Mutating an antibody Fv against a plant protein

The target is a bifunctional inhibitor/plant lipid transfer protein/seed storage helical domain-containing protein from Mesangiospermae.

Target sequence: MAIMNINSMMVLAFFAMTGILISSDHVARGQGCQGDLQGLITQCARFVQRAGPQKDPSQECCSVIKSVDIPCVCKYITGEIEAVVDMGKVVHVAASCGKPLDHGMKCGSYTVP

Starting Fv, numbered sequentially along each chain: VH: QVQLQESGPGLVKPSETLSLTCTVSGFSVSDASLHWVRQAPGKGLEWLGVIIKGGFTIYNTPFTSRLTISVDTSKNQFSLKLSSVTAADTAVYYCARSRRQLLYHWGQGTLVTVSS VL: EIVLTQSPDFQSVTPKEKVTITCRASQSVGNNLHWYQQKPDQSPKLLIKHASTSLSGIPSRFSGSGSGTDFTLTINSLEAEDAATYYCQQGSSILITFGQGTKLEIK

A model of the two together, with the target as the first chain:
Amino acid sequence: MAIMNINSMMVLAFFAMTGILISSDHVARGQGCQGDLQGLITQCARFVQRAGPQKDPSQECCSVIKSVDIPCVCKYITGEIEAVVDMGKVVHVAASCGKPLDHGMKCGSYTVP
Amino acid sequence: QVQLQESGPGLVKPSETLSLTCTVSGFSVSDASLHWVRQAPGKGLEWLGVIIKGGFTIYNTPFTSRLTISVDTSKNQFSLKLSSVTAADTAVYYCARSRRQLLYHWGQGTLVTVSS
Amino acid sequence: EIVLTQSPDFQSVTPKEKVTITCRASQSVGNNLHWYQQKPDQSPKLLIKHASTSLSGIPSRFSGSGSGTDFTLTINSLEAEDAATYYCQQGSSILITFGQGTKLEIK
């Protein structure tokens, strides 16, 4: 898909003049994913932490998950995030919220079964 | 040698935006997990948030509506903006670098006073 | 939110005595509990990681123990330069929290 529709082309042109095509850092990459990413952390982190049993997500967590482009977020998962997040629980939570992740999809170093 | 140094105005008026910069050396901001932590006078440490590789930000819950953390890779800096400040935001502000949720390196801290 | 509660809040201590500081977590953090020392007018300094692992250059009189929810920092023979505030910090959650601090003063 093109990065943006026609109405977004004026914004992209502005970023191109500030170096978006050369440096790509005038627009933070984590902010380029659709949805409430901070809400994802606050509402879902307790269901994907490494400690404790696998749990079904709350309604609040699922509401945020439905708004977030999880495949996009997965591109930014690093060892820092993987240290505190259980990727198997992420797969369970996504599926439980009606947004199952595709077989073979990469999320950080994890491959969805 | 890893170093972090906070800079910015020491005095901010209520309702305005507190803006701080952390200049780092010995590593690239693009390869690091970078935190802001503050400490009100005579009080304990309060974690504000982190920006991690890829520009992804995570904020402590009370600050989600007021806090922005960003990086400037060309200057090897990262910054904090905290909007709509009150006297309760008076604190020493630290930038820090982590690995795996351990804060190994800290700046010296800078006092910001919110006062009329 | 994982709440860390330290005890005591404040302690006045005679040199060469043993000091024990506790940190209790509101839920299990495994061994992801770390201790920092903050001397007056200084930045915090990481002292012990993962409950019990001392960083290089930390005097042997400092030790940590515990797992799960109950953790202890011990200073086996207090020295004058140990007057500081000590904080526990959990790294089990993506949202980092600190204990409220324990201030040690020398008598």

However plausible they look, all structures and binding outcomes here are computed, not measured.

The first step puts aspartate in place of VH Arg100, whose backbone hydrogen-bonds to target Glu80, and leucine in place of VL Ser54, which has no lasting target contact. Would this outperform the starting Fv, our working design? No, it is predicted to underperform, and no reliable bound structure emerges. Aspartate may repel the similarly charged Glu80.

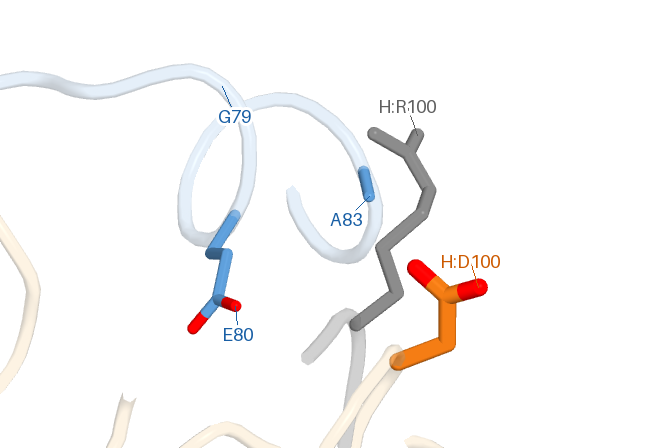
Aspartate (orange) in place of VH Arg100 (gray), with target Gly79, Glu80 and Ala83 (blue). In every panel, a dashed line is a polar contact in that particular model; the text counts only contacts that most of the models share.

How would the binder fare with asparagine in place of VH Arg100, proline in place of VH Lys53, which grazes target Thr78, and serine in place of VL Asn31, outside the interface? Likely worse, with its placement uncertain. Losing two positive charges near target Glu80 could be responsible.

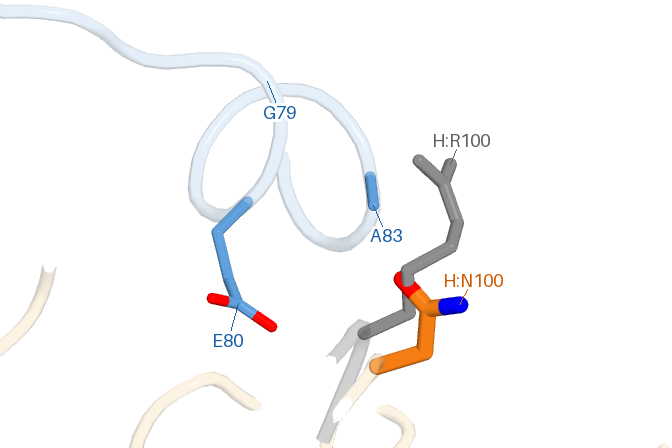
Asparagine in place of VH Arg100, with target Gly79, Glu80 and Ala83.

VH Phe56 brushes target Leu37 and Ile41, while VH Tyr59 rests against target Gln38 and hydrogen-bonds to it. Does leucine in place of each compromise binding? No, predicted binding is about level, and the working design stays. The binder shifts, VH Leu56 grazes target Ile81, and VH Leu59 loses the packing but keeps the bond. That bond uses the binder's backbone, which may explain the tolerance.

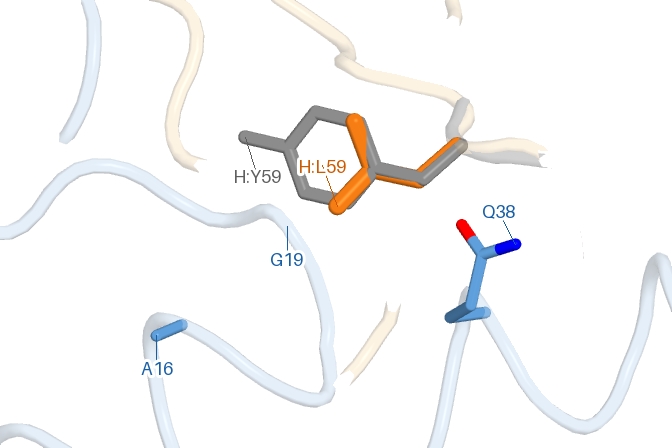
Leucine in place of VH Tyr59, the old binder overlaid on the new pose, with target Ala16, Gly19 and Gln38.

Should you prioritize tyrosine in place of VH Ser33 and aspartate in place of VL Ser93, where the serines lightly touch target Glu80 and Val84, respectively? No, predicted binding falls. The new contacts are unresolved, but tyrosine may crowd the site, and aspartate may sit poorly beside nonpolar valine.

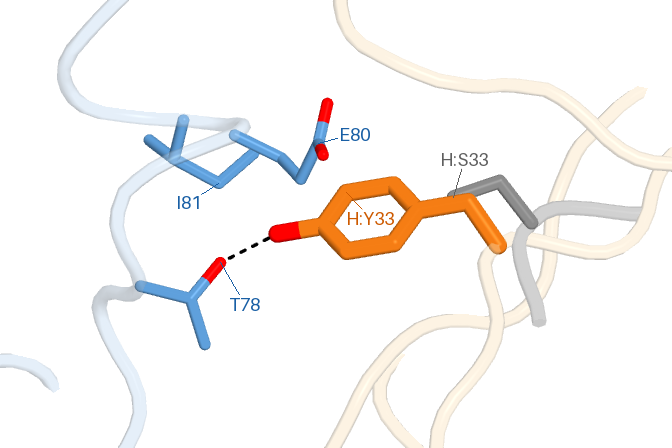
Tyrosine in place of VH Ser33, with target Thr78, Glu80 and Ile81.

VL Ile94 nestles against target Ile81 and Val84. Would lysine in its place, with leucine in place of VH Phe56, beat the working design? No, the prediction is far worse, with no dependable pose. Since VH Leu56 was tolerated earlier, suspicion falls on lysine, whose charge is costly to bury among hydrophobic residues.

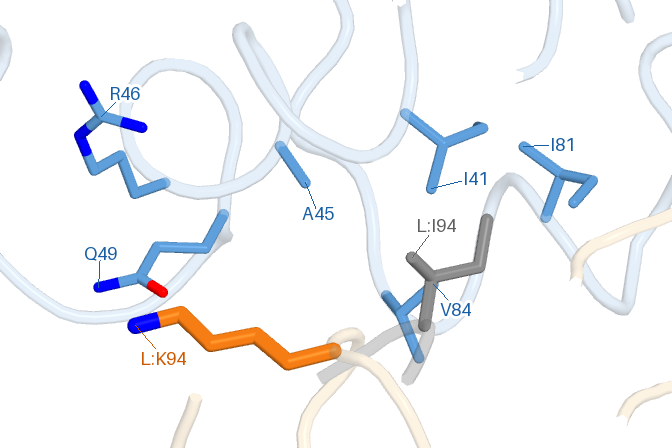
Lysine in place of VL Ile94, overlaid on the earlier pose, with target Ile41, Ile81 and Val84.

How would tyrosine in place of VH Phe56, beside target Leu37 and Ile41, fare together with serine in place of VH Arg100, beside target Glu80? Likely worse, and the complex is poorly defined. The lost charge may matter again, or the added hydroxyl may not suit its nonpolar neighbors.

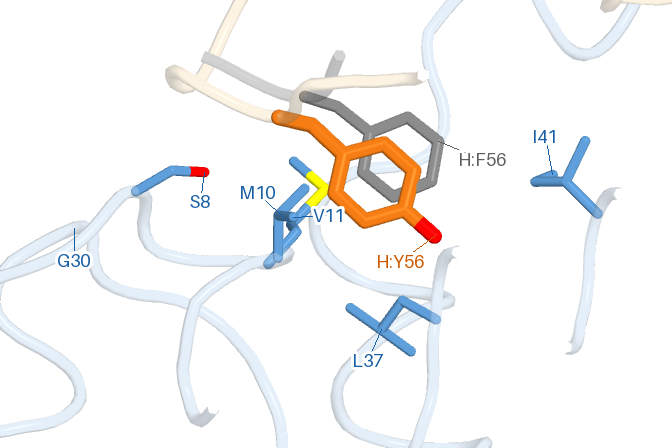
Tyrosine in place of VH Phe56, with target residues including Leu37 and Ile41.

VH Ser33 and VH Arg100 both reach target Glu80. Does histidine in place of each compromise binding? Yes, predicted binding weakens, leaving no trustworthy contacts. Histidine is mostly uncharged at neutral pH, so it may be a poor substitute for arginine.

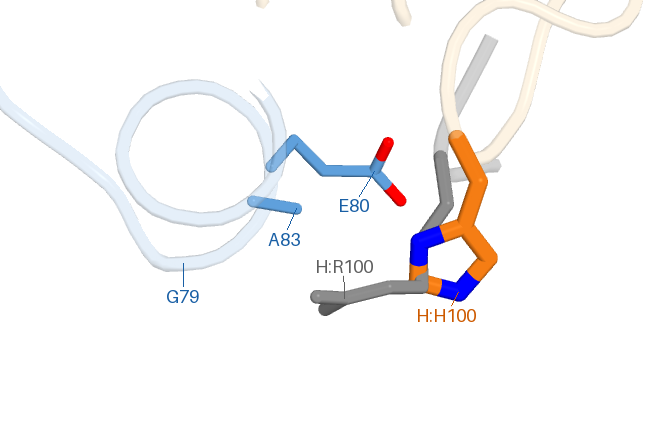
Histidine in place of VH Arg100, with target Gly79, Glu80 and Ala83.

Should you prioritize histidine in place of VH Ser33, leucine in place of VH Phe56 and tryptophan in place of VL Ile94, the partner of target Ile81 and Val84? No, expected binding drops, and the pose is uncertain. Tryptophan is hydrophobic but perhaps too bulky here, though histidine could also be at fault.

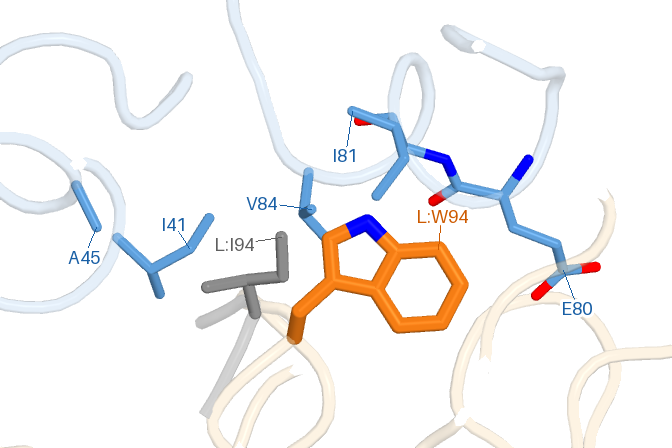
Tryptophan in place of VL Ile94, overlaid on the earlier pose, with target Ile41, Ile81 and Val84.

VH Lys53 skims target Thr78, while VH Ser98 and Arg99 skim target Glu80. Would serine, histidine and leucine in their respective places outperform the working design? No, they are predicted to underperform, with no clear placement. Removing positive charge near Glu80 is again a possible cause.

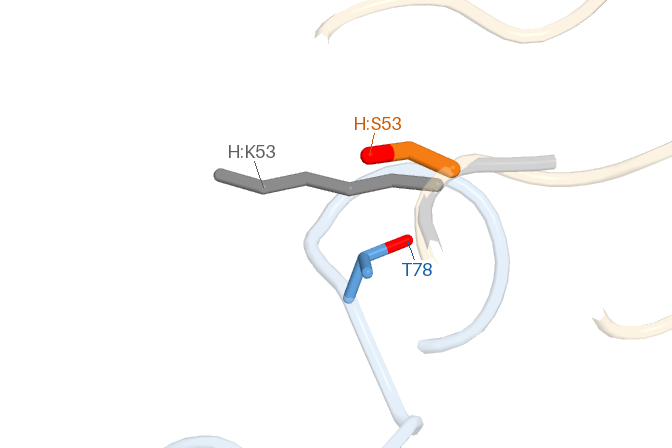
Serine in place of VH Lys53, overlaid on the earlier pose, with target Thr78.

How would the binder fare with aspartate in place of VH Gly54, which lacks a regular partner, and tryptophan in place of VH Ile58, which leans on target Ile41? Likely worse. No convincing complex shows why, though a large ring could disrupt the isoleucine pairing.

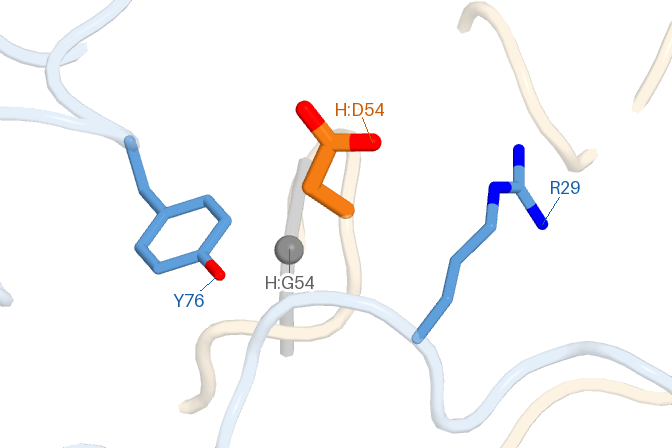
Aspartate in place of VH Gly54, with target Arg29 and Tyr76.

Does arginine in place of VH Ser33, at the edge of target Glu80, compromise binding when paired with leucine in place of VH Phe56? Yes, computed binding falls, and the pose is unresolved. Every larger residue tried at VH position 33 has accompanied a loss, suggesting that space is limited even for a complementary charge.

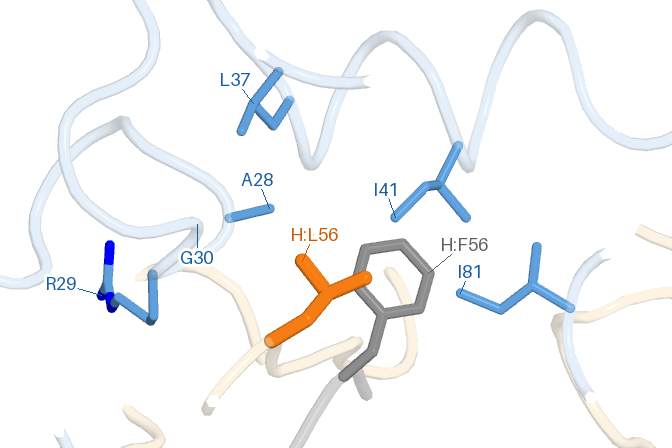
Leucine in place of VH Phe56, with target Leu37, Ile41 and Ile81.

VH Ile52 presses against target Ile81, and VL Ile94 against target Ile81 and Val84. Would leucine in place of each outperform the working design? Yes, by a large predicted margin, and both mutations carry forward.

The binder settles differently. VH Leu52 keeps Ile81, while VL Leu94 meets target Ile41, Val84 and Val85. VH Phe56 gains packing against Ile81, the VH Thr57 backbone hydrogen-bonds to target Gln38, and VL Ser92 bonds to target Gln49, although VH Arg100 loses its bond to target Glu80. Leucine branches farther from the backbone than isoleucine, which may fit this hydrophobic surface better. Neither mutation can take the credit alone.

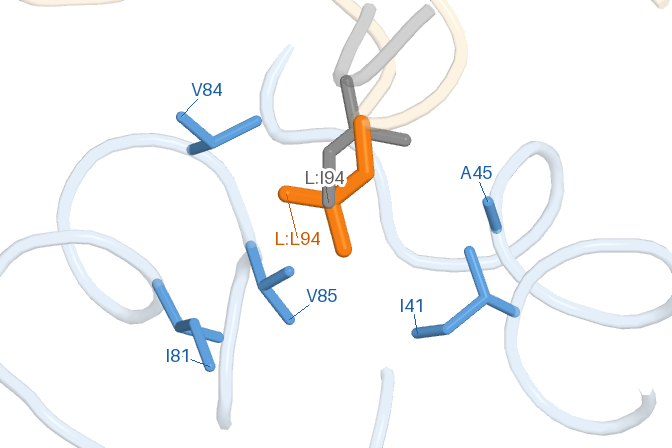
Leucine in place of VL Ile94, with target Ile41, Ile81, Val84 and Val85.

VH Asp31 has no stable target contact, and VH Phe56 now lies against target Ile41 and Ile81. How would glycine and leucine in their respective places fare? Likely on par with the new working design, so neither is kept. The pose moves, with VH Gly31 still out of contact and VH Leu56 retaining only Ile81. A smaller hydrophobic side chain seems sufficient there.

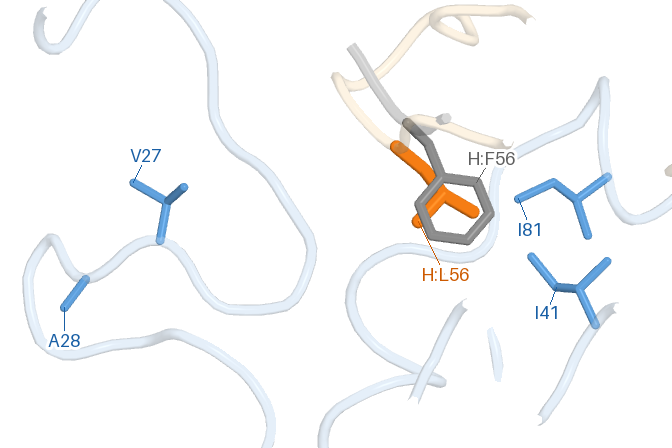
Leucine in place of VH Phe56, with target Val27, Ala28, Ile41 and Ile81.

VH Gly54 just reaches target Arg29, and VL Gly30 just reaches target Ala51. Does asparagine in place of each compromise binding? No, predicted binding improves, and this becomes the working design. In a shifted pose, VH Asn54 rests on target Thr78, VL Asn30 rests on Ala51, and VH Leu52 and Lys53 gain contact with target Glu80. The added side chains may fill gaps at the rim, though their contributions cannot be separated.

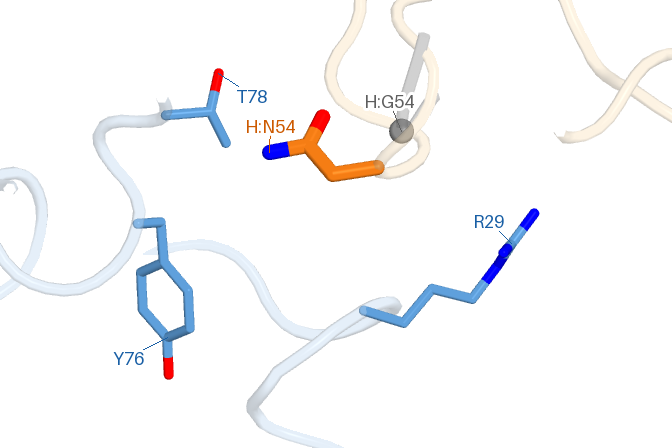
Asparagine in place of VH Gly54, with target Arg29, Tyr76 and Thr78.

Should you prioritize glycine in place of VH Ala32 and tryptophan in place of VH Leu34, both out of regular contact, plus proline in place of VH Thr57, whose backbone bonds to target Gln38? Yes, predicted binding rises, and all three are kept. The first two still have no steady target partner, proline preserves the bond, and VH Lys53 loses its packing against target Glu80. These contacts do not explain the gain, which might come from loop shape or stiffness.

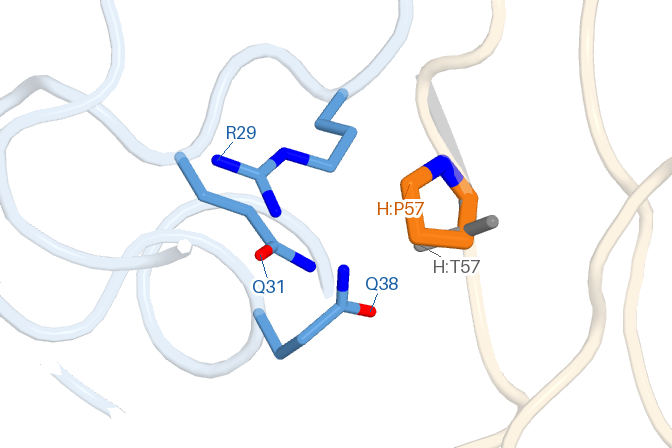
Proline in place of VH Thr57, with target Arg29, Gln31 and Gln38.

VH Leu52 contacts target Glu80 and Ile81, VH Tyr59 holds target Gln38, and VL Leu95 covers target Ile41, Thr42 and Ala45. Would arginine, glutamine and serine in their respective places beat the working design? No, the prediction is far worse, with no credible pose. Trading both leucines for polar residues probably strips away central hydrophobic packing.

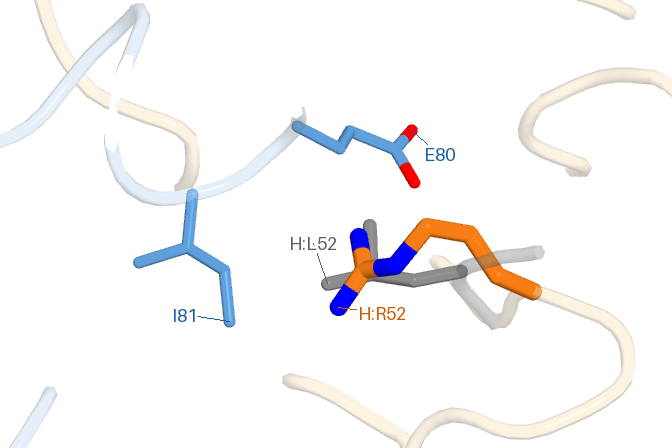
Arginine in place of VH Leu52, overlaid on the earlier pose, with target Glu80 and Ile81.

The best design carries VH Gly32, Trp34, Leu52, Asn54 and Pro57, with VL Asn30 and Leu94. It is predicted to bind far better than the start, with moderate confidence in its modelled interface.

Final sequence: VH: QVQLQESGPGLVKPSETLSLTCTVSGFSVSDGSWHWVRQAPGKGLEWLGVILKNGFPIYNTPFTSRLTISVDTSKNQFSLKLSSVTAADTAVYYCARSRRQLLYHWGQGTLVTVSS VL: EIVLTQSPDFQSVTPKEKVTITCRASQSVNNNLHWYQQKPDQSPKLLIKHASTSLSGIPSRFSGSGSGTDFTLTINSLEAEDAATYYCQQGSSLLITFGQGTKLEIK

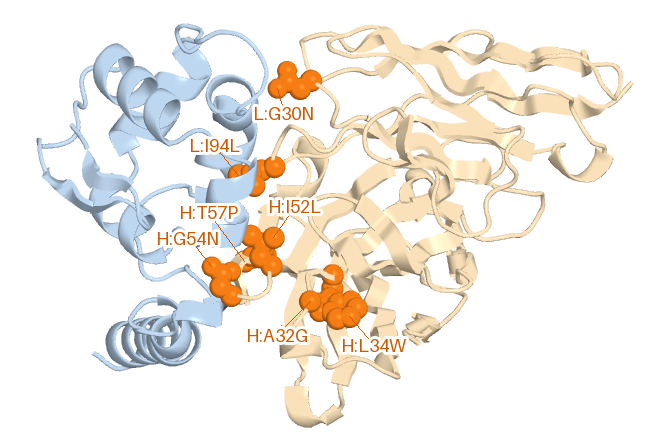
The final complex, with the target pale blue, the binder pale orange and the changed side chains as orange spheres.

Against this target, the predictions favor medium-sized hydrophobic side chains at the center: VH Leu52 on target Ile81, VH Ile58 and VL Leu95 on target Ile41, and VL Leu94 on target Val84 and Val85. VH position 56 appears to accept phenylalanine or leucine.

Around that center, they favor hydrogen bonds. Target Gln38 pairs with the backbones of VH Pro57 and Tyr59, and target Glu80 with the small VH Ser33 and the VH Lys53 backbone. Target Gln49 pairs with VL Gln27, Ser28 and Ser92. Neutral polar residues seem to suit the rim, where VH Asn54 bonds to the backbone of target Tyr76 and VL Asn30 meets target Ala51.

The predictions discourage charged, polar or very bulky replacements in the center, larger residues at VH position 33, and removal of positive charge near target Glu80, particularly VH Arg100. Because every step combines mutations, each of these preferences remains an inference.